# Substitutions in a nanobody designed against bacterial ribosomal protein uL29

Target, large ribosomal subunit protein uL29: MKASEARNKTVDELREELLNLRREQFNLRMQQGTGQLAKPAQVKVARRAIARIKTVLNEMAKAGNKA

Starting nanobody, numbered sequentially along the chain: QVQLVESGGGSVQAGGSLRLSCAASGNTDDILYRGWFRQAPGKEREGVAALRVVGGGTYYADSVKGRFTVSLDNAKNTVYLQMNSLKPEDTALYYCAATTSIIIRDELDEKEYDYWGQGTQVTVSA

Computed backbone of the complex, before any changes:
């Protein structure tokens, strides 16, 4: 497997996890707006995980563009 | 830096129940999975149960499915393993584990986990 194929596989996995985390973040925000937030600590964990994924994806995009 | 401390181990007769606790401290806001593992004498350590922190997904080894329940108390930053209908073959040293990894392939594979507790003994007598 070529290095570019391995990197693309990781990018796809990160994008999939980002979508999953964004869905959970939306669900948590809806619960928060109704005063029924059962998992307030998860709001912070989801936000930090999303930020980490965005940072990695951005760094990967910049590395690809330099070529 | 994450520290994990297990408690709640002990001795119980077959058919009994125990609840293990694992308190996490330190930089815990990046932990994405919490897991329980066990090692019986003379055996390799094996995954028992795991929990995805965001969304609450749970994962169980076939040998404990239906008998064990993993849960998380976010306010106490503590994960629990409720063990019901215990059998002598459940006797082992039980470890809690945690990872900050965003992408993992197998929630019950010890190689996925970065942080480990020291373990708590569970002994189930016939």
């Amino acid at each position: 497997m070529k290095a570019s194929e391995a990197r693309n596989k990781t990018v796809d996995e990160l994008r999939e996890e980002l979508l999953n985390l964004r869905r959970e973040q939306f669900n948590l925000r809806m619960q928060q707006g109704t005063g029924q937030l059962a998992k307030p600590a998860q709001v912070k964990v989801a936000r930090r995980a999303i930020a980490r994924i965005k940072t990695v994806l951005n760094e990967m995009a910049k590395a690809g563009n330099k070529a | 830096q994450v520290q994990l401390v297990e408690s709640g181990g002990g001795s119980v007769q077959a058919g009994g129940s125990l609840r293990l606790s694992c308190a996490a401290s330190g930089n815990t806001d990046d932990i994405l999975y919490r897991g329980w593992f066990r090692q019986a004498p003379g055996k390799e350590r094996e995954g028992v149960a795991a929990l995805r922190v965001v969304g609450g997904g749970t994962y169980y080894a076939d040998s404990v499915k239906g008998r064990f329940t993993v849960s998380l108390d976010n306010a106490k930053n503590t994960v629990y393993l409720q063990m019901n209908s215990l059998k002598p073959e459940d006797t082992a040293l039980y470890y809690c584990a945690a990872t900050t990894s965003i992408i993992i392939r197998d929630e019950l594979d010890e190689k996925e986990y970065d942080y480990w507790g020291q373990g708590t003994q569970v002994t189930v007598s016939a």

Every structure and outcome below reflects a computational prediction of the interface, not a laboratory measurement.

## D30E/I31M/V54I

The D30E/I31M/V54I variant was disfavored by the calculation. In the starting design, D30 of CDR1 formed a salt bridge with target R48 and a backbone hydrogen bond to target R52, while I31 only grazed target V45. V54 of CDR2 nestled against target L21, E24, V45 and A46.

The variant could not be placed reliably on the target. Conservative substitutions can still spoil a close fit, but the loss could not be traced to any one of these.

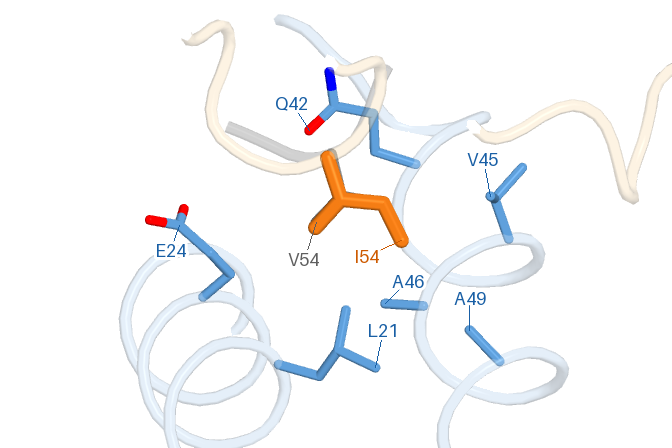
V54I beside target L21, E24, Q42, V45 and A46, with the old side chain gray, the new one orange and target residues blue. These views use one predicted model apiece and draw its polar contacts as dashes; the description keeps to bonds found in a majority of the models.

## T100D

T100D, in CDR3, left predicted affinity about the same. Aspartate kept the backbone hydrogen bond to target R52 but formed no salt bridge with it. Elsewhere, binder D29 lost its packing against target R48, and binder I102 its packing against target E17. A negative charge near an arginine thus brought no evident benefit, and the starting design remained the baseline.

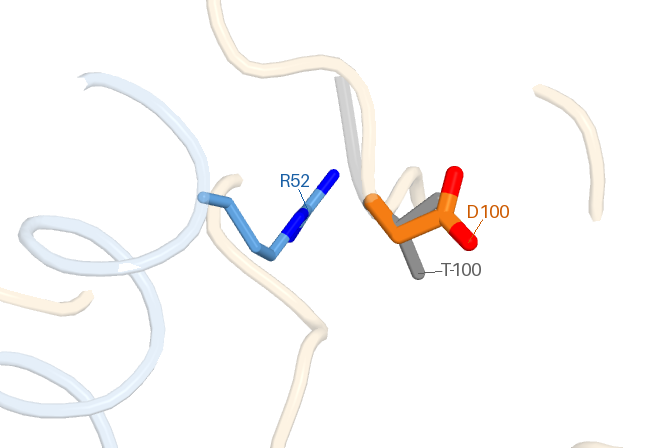
T100D next to target R52.

## I102L

I102L was predicted to bind more tightly. The original CDR3 isoleucine lay against target E17, R52 and I53. Leucine retained R52 and I53 but exchanged E17 for A49. Because leucine branches farther from the backbone, it may have fitted this largely nonpolar patch of helix more comfortably. The variant became the baseline.

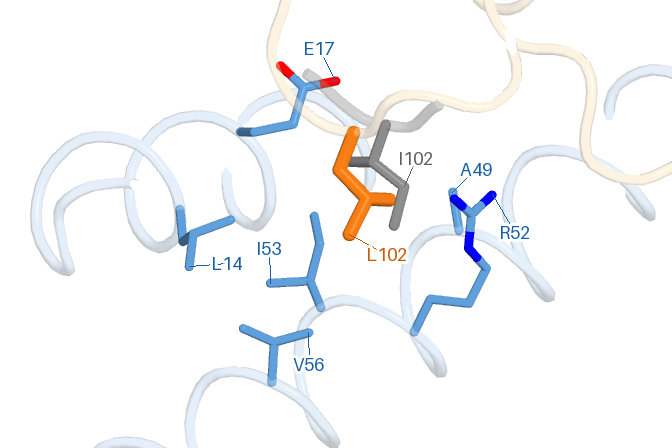
I102L among target L14, E17, A49, R52, I53 and V56.

## T100R

With T100R, the calculation showed no clear preference. The backbone hydrogen bond to target R52 survived, although the new arginine brought a like charge close to that residue. Tolerance of either charge suggested that position 100 contributed mainly through its backbone. Threonine was retained.

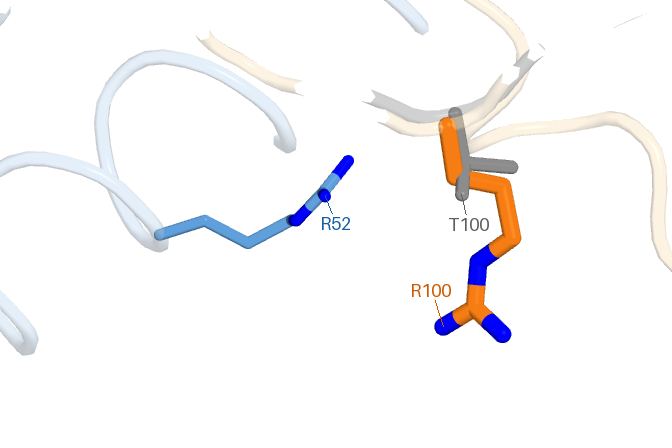
T100R alongside target R52.

## L32E/T100N/I103T

L32E/T100N/I103T was far inferior by the score. In the baseline, L32 of CDR1 rested on target A49, T100 made its backbone hydrogen bond, and I103 of CDR3 lay along target K9, E13, L14 and E17.

No dependable binding arrangement emerged for the variant. Since position 100 had accepted very different residues, the likelier cause was the replacement of hydrophobic L32 and I103 with charged or polar side chains, which are costly to bury. The substitutions were not tested separately, and none was kept.

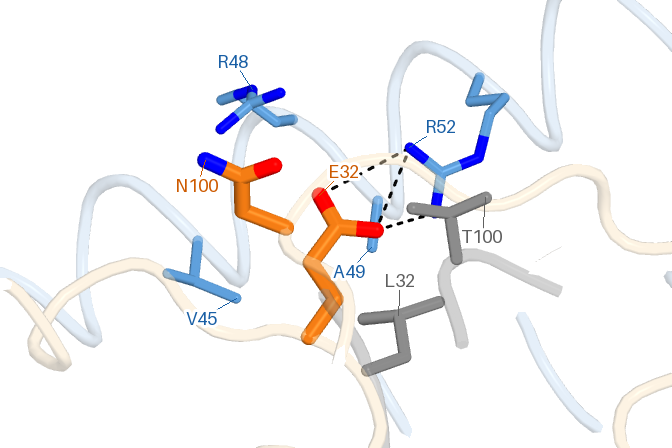
L32E and T100N near target V45, R48, A49 and R52.

## I103V/I104V/E107P

Predicted affinity increased with I103V/I104V/E107P, all in CDR3. The shorter V103 kept contact with target E13 and L14 while giving up K9 and E17. Positions 104 and 107 had no persistent contact with the target before or after. In CDR1, D30 gained a salt bridge to target R52.

Valine preserved the nonpolar character of position 103, and proline may have restrained the loop, but their individual contributions were unresolved. All three substitutions entered the baseline.

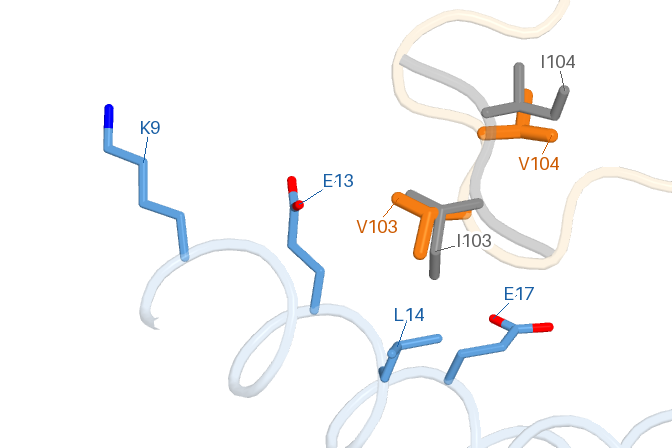
I103V and I104V, shown with target K9, E13, L14 and E17.

## D30E/L32H/V54L

D30E/L32H/V54L was predicted to diminish binding greatly. Unlike aspartate, E30 made no lasting contact, forfeiting the interactions with target R48 and R52. H32 only brushed target V45 and A49, and L54 retained target E24, V45 and A46 but lost L21.

The whole nanobody shifted, and binder D29 lost its hold on target K44. New contacts, from binder G55 to target E24 and from framework N74 and N77 to target K39, evidently did not compensate. Both variants combining D30E with a larger residue 54 had fared poorly, hinting that side-chain length mattered at one or both sites. The baseline stood.

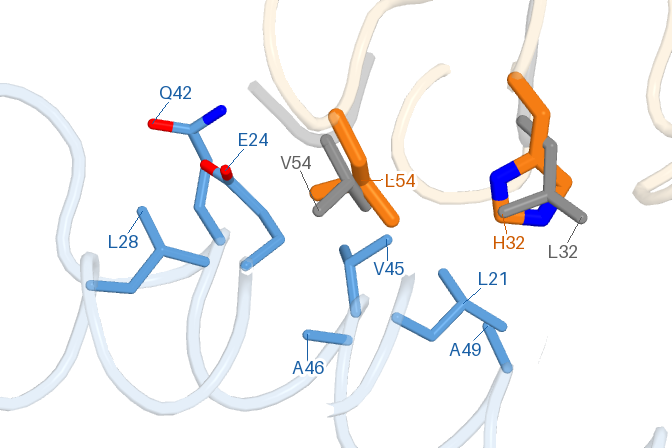
V54L and L32H with target L21, E24, L28, Q42, V45, A46 and A49.

## D29P/R52G/R105N

The calculation strongly disfavored D29P/R52G/R105N, which removed a charge from each CDR. P29 touched target K44 and R48 but could not reproduce the salt bridge to K44. Replacing binder R52 with glycine abolished its salt bridge to target E17, and N105 scarcely reached target E13, the former partner of R105.

Binder N27 gained a hydrogen bond to target R48, and a backbone hydrogen bond to target Q42 passed from binder G55 to V54. The combined loss of charge pairing plausibly outweighed these adjustments, although proline and glycine could also have altered the loops. The variant was set aside.

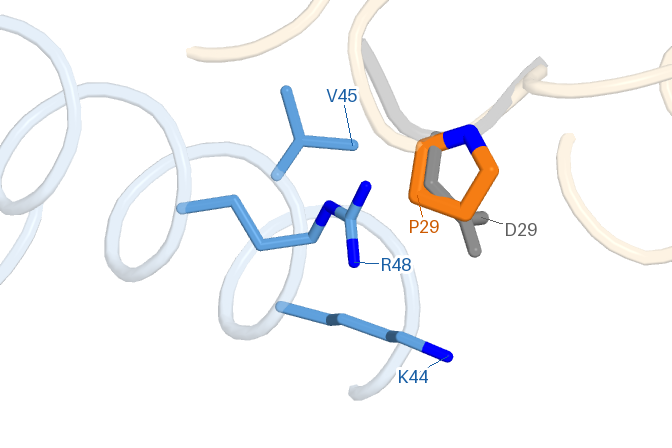
D29P beside target K44, V45 and R48.

## I31L

I31L was essentially neutral by the score. Leucine, like isoleucine, made only glancing contact with target V45, as befitted a peripheral CDR1 position. The salt bridge from binder D30 to target R52 disappeared without an evident penalty, suggesting that it was not essential. The baseline kept I31.

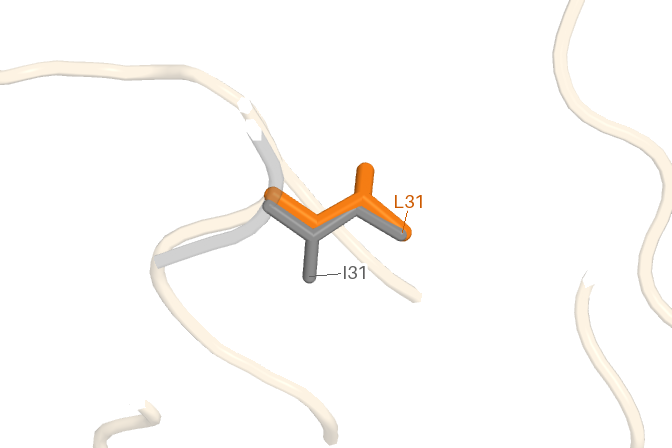
I31L, with no target residue near enough to be shown.

## D29N

Predicted binding was little changed by D29N. Asparagine, similar in size to aspartate but uncharged, still lay against target K44 without the salt bridge. That bridge therefore appeared dispensable, which pointed toward the lost arginines, or the proline itself, as the larger problem in D29P/R52G/R105N. D29 stayed in the baseline.

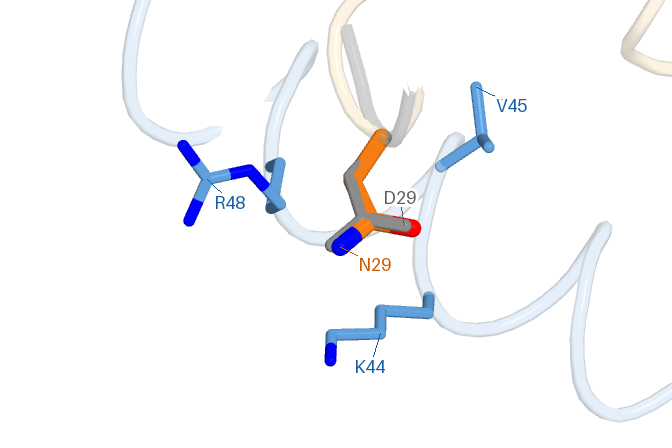
D29N with target K44, V45 and R48.

## T100S

T100S was neither favored nor disfavored by the calculation. Serine lacks the methyl group of threonine, yet the backbone hydrogen bond to target R52 persisted. As with aspartate and arginine, side-chain identity seemed to matter little here, and the baseline was unchanged.

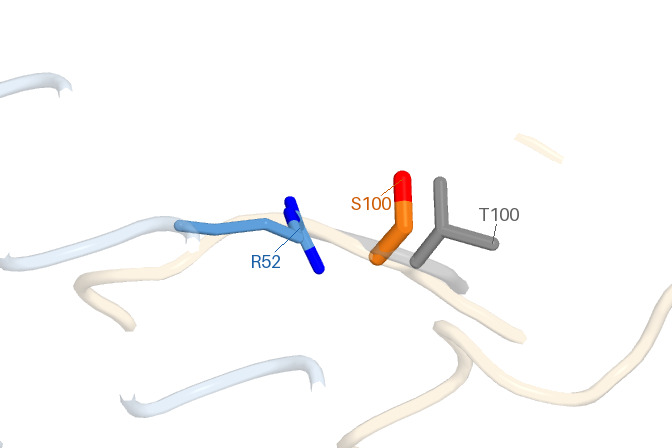
T100S close to target R52.

## L102G

Predicted affinity decreased sharply with L102G. In the baseline, this leucine was seated among target L14, A49, R52 and I53; with glycine, no convincing complex was obtained. Removing the side chain presumably emptied a hydrophobic contact and loosened CDR3. This single substitution marked L102 as a likely anchor, and leucine was retained.

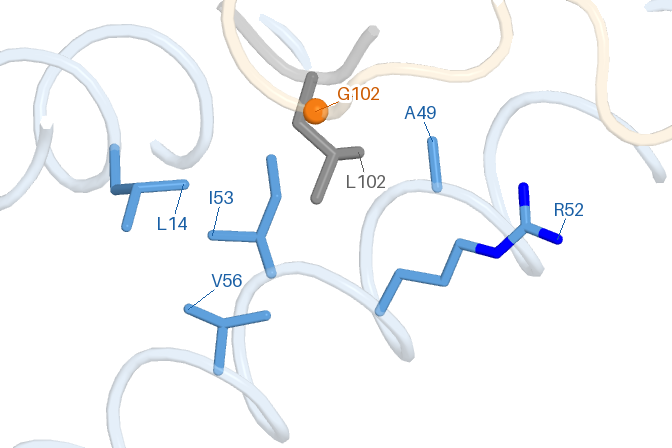
L102G surrounded by target L14, A49, R52, I53 and V56.

## L32F/V53L/D114E

The L32F/V53L/D114E variant was predicted to bind more weakly. F32 reached beyond target A49 to E17 and L21, and binder R52 gained a salt bridge to target E24. In CDR2, however, V53 had rested against target V45 and made a backbone hydrogen bond to target Q42, whereas L53 merely skimmed both. Position 114 in CDR3 had no sustained target contact with either residue.

The bulkier side chains may have unsettled CDR2, costing more than the added contacts returned. The variant was not carried forward.

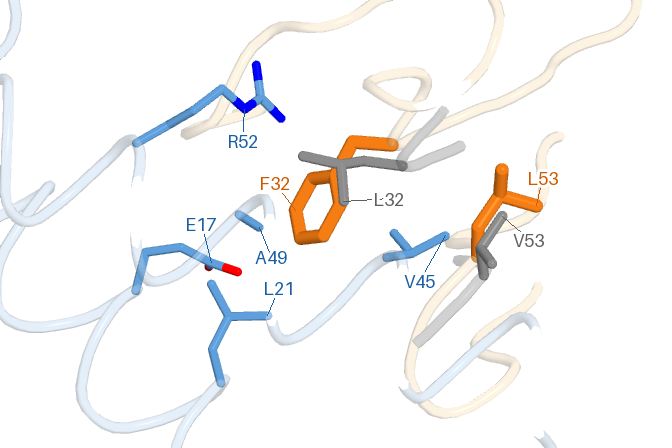
L32F and V53L near target E17, L21, V45, A49 and R52.

## G55S

G55S, in CDR2, was predicted to boost binding. Glycine had made a backbone hydrogen bond to target Q42; serine instead lay against target E24, while neighboring V54 took up a backbone hydrogen bond to Q42. Binder R52 also added a salt bridge to target E24.

A small side chain apparently helped settle the loop against the helix without sacrificing its link to Q42. This variant became the baseline.

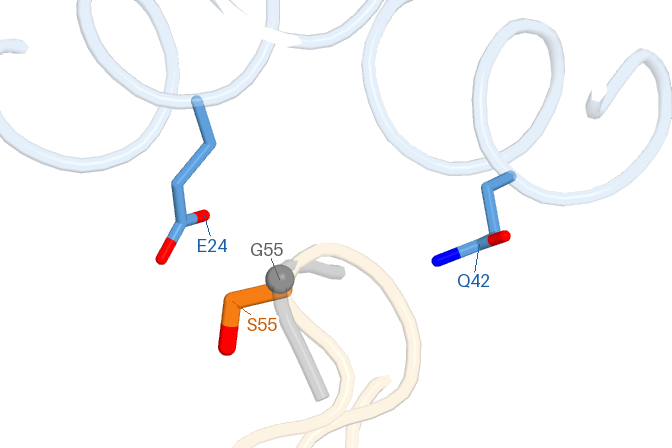
G55S with target E24 and Q42.

## V54N

V54N was inferior by the score. Asparagine kept the backbone hydrogen bond to target Q42 and contact with E24 and V45, but lost target L21 and A46. Packing was also lost between binder V53 and target V45, binder N74 and target A41, and binder L102 and target A49.

A polar amide was probably a poor match for this mostly hydrophobic site, and its effects appeared to spread across the interface. Valine was kept.

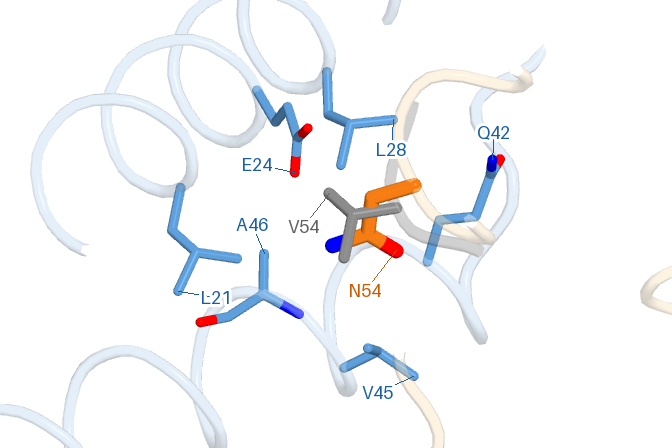
V54N among target L21, E24, L28, Q42, V45 and A46.

## D29Q/V103F/R105Y

Predicted affinity decreased with D29Q/V103F/R105Y. Q29 replaced the salt bridge to target K44 with a hydrogen bond and still touched K44 and R48. F103 extended to target T10 in addition to E13 and L14. Y105 made no consistent contact, eliminating the salt bridge to target E13, and binder L102 lost contact with target A49.

Since D29N had tolerated the loss of charge, the CDR3 substitutions were the likelier cause, through the missing arginine or crowding by phenylalanine. The baseline was retained.

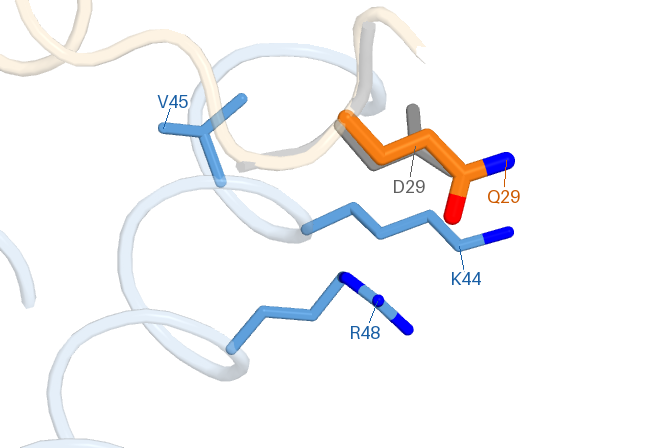
D29Q near target K44, V45 and R48.

## The resulting design

The best design combined G55S, I102L, I103V, I104V and E107P. It was predicted to bind far more tightly than the starting nanobody, and its interface was modelled with confidence.

Final sequence: QVQLVESGGGSVQAGGSLRLSCAASGNTDDILYRGWFRQAPGKEREGVAALRVVSGGTYYADSVKGRFTVSLDNAKNTVYLQMNSLKPEDTALYYCAATTSLVVRDPLDEKEYDYWGQGTQVTVSA

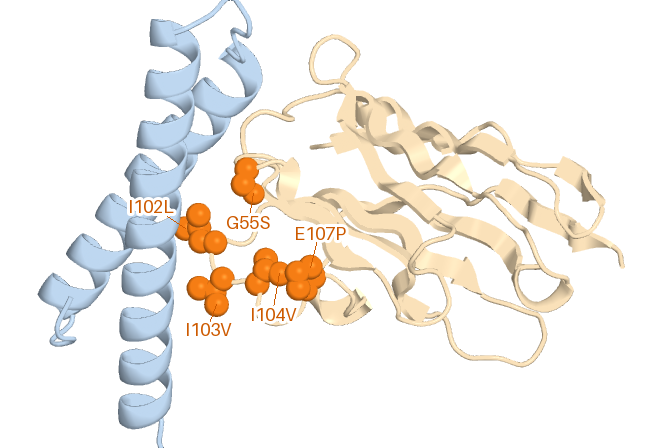
The final complex, with the target pale blue, the binder pale orange and side chains differing from the start as orange spheres.

## What uL29 wants from a binder

The predictions favored well-fitted aliphatic side chains against the target's helices. The clearest cases were binder L102, against target L14, A49, R52 and I53, and binder V54, against target L21, E24, V45 and A46. Binder L32, V53 and V103 extended this nonpolar surface, although they were varied only in combinations. In CDR2, serine was preferred to glycine at position 55, beside backbone hydrogen bonds to target Q42.

Around this core, the favored designs paired binder D30 with target R48, binder R52 with target E17 and E24, and binder R105 with target E13. Variants replacing these residues were all disfavored, though always alongside other substitutions. Binder positions 29, 31 and 100 were more forgiving, accepting the single substitutions tried without a clear gain or loss.

The calculations argued against stripping the side chain from position 102, making position 54 polar, or removing several charge pairs together. They also gave no support to added bulk at positions 32, 53, 54 or 103: reaching more of the target did not by itself improve predicted binding.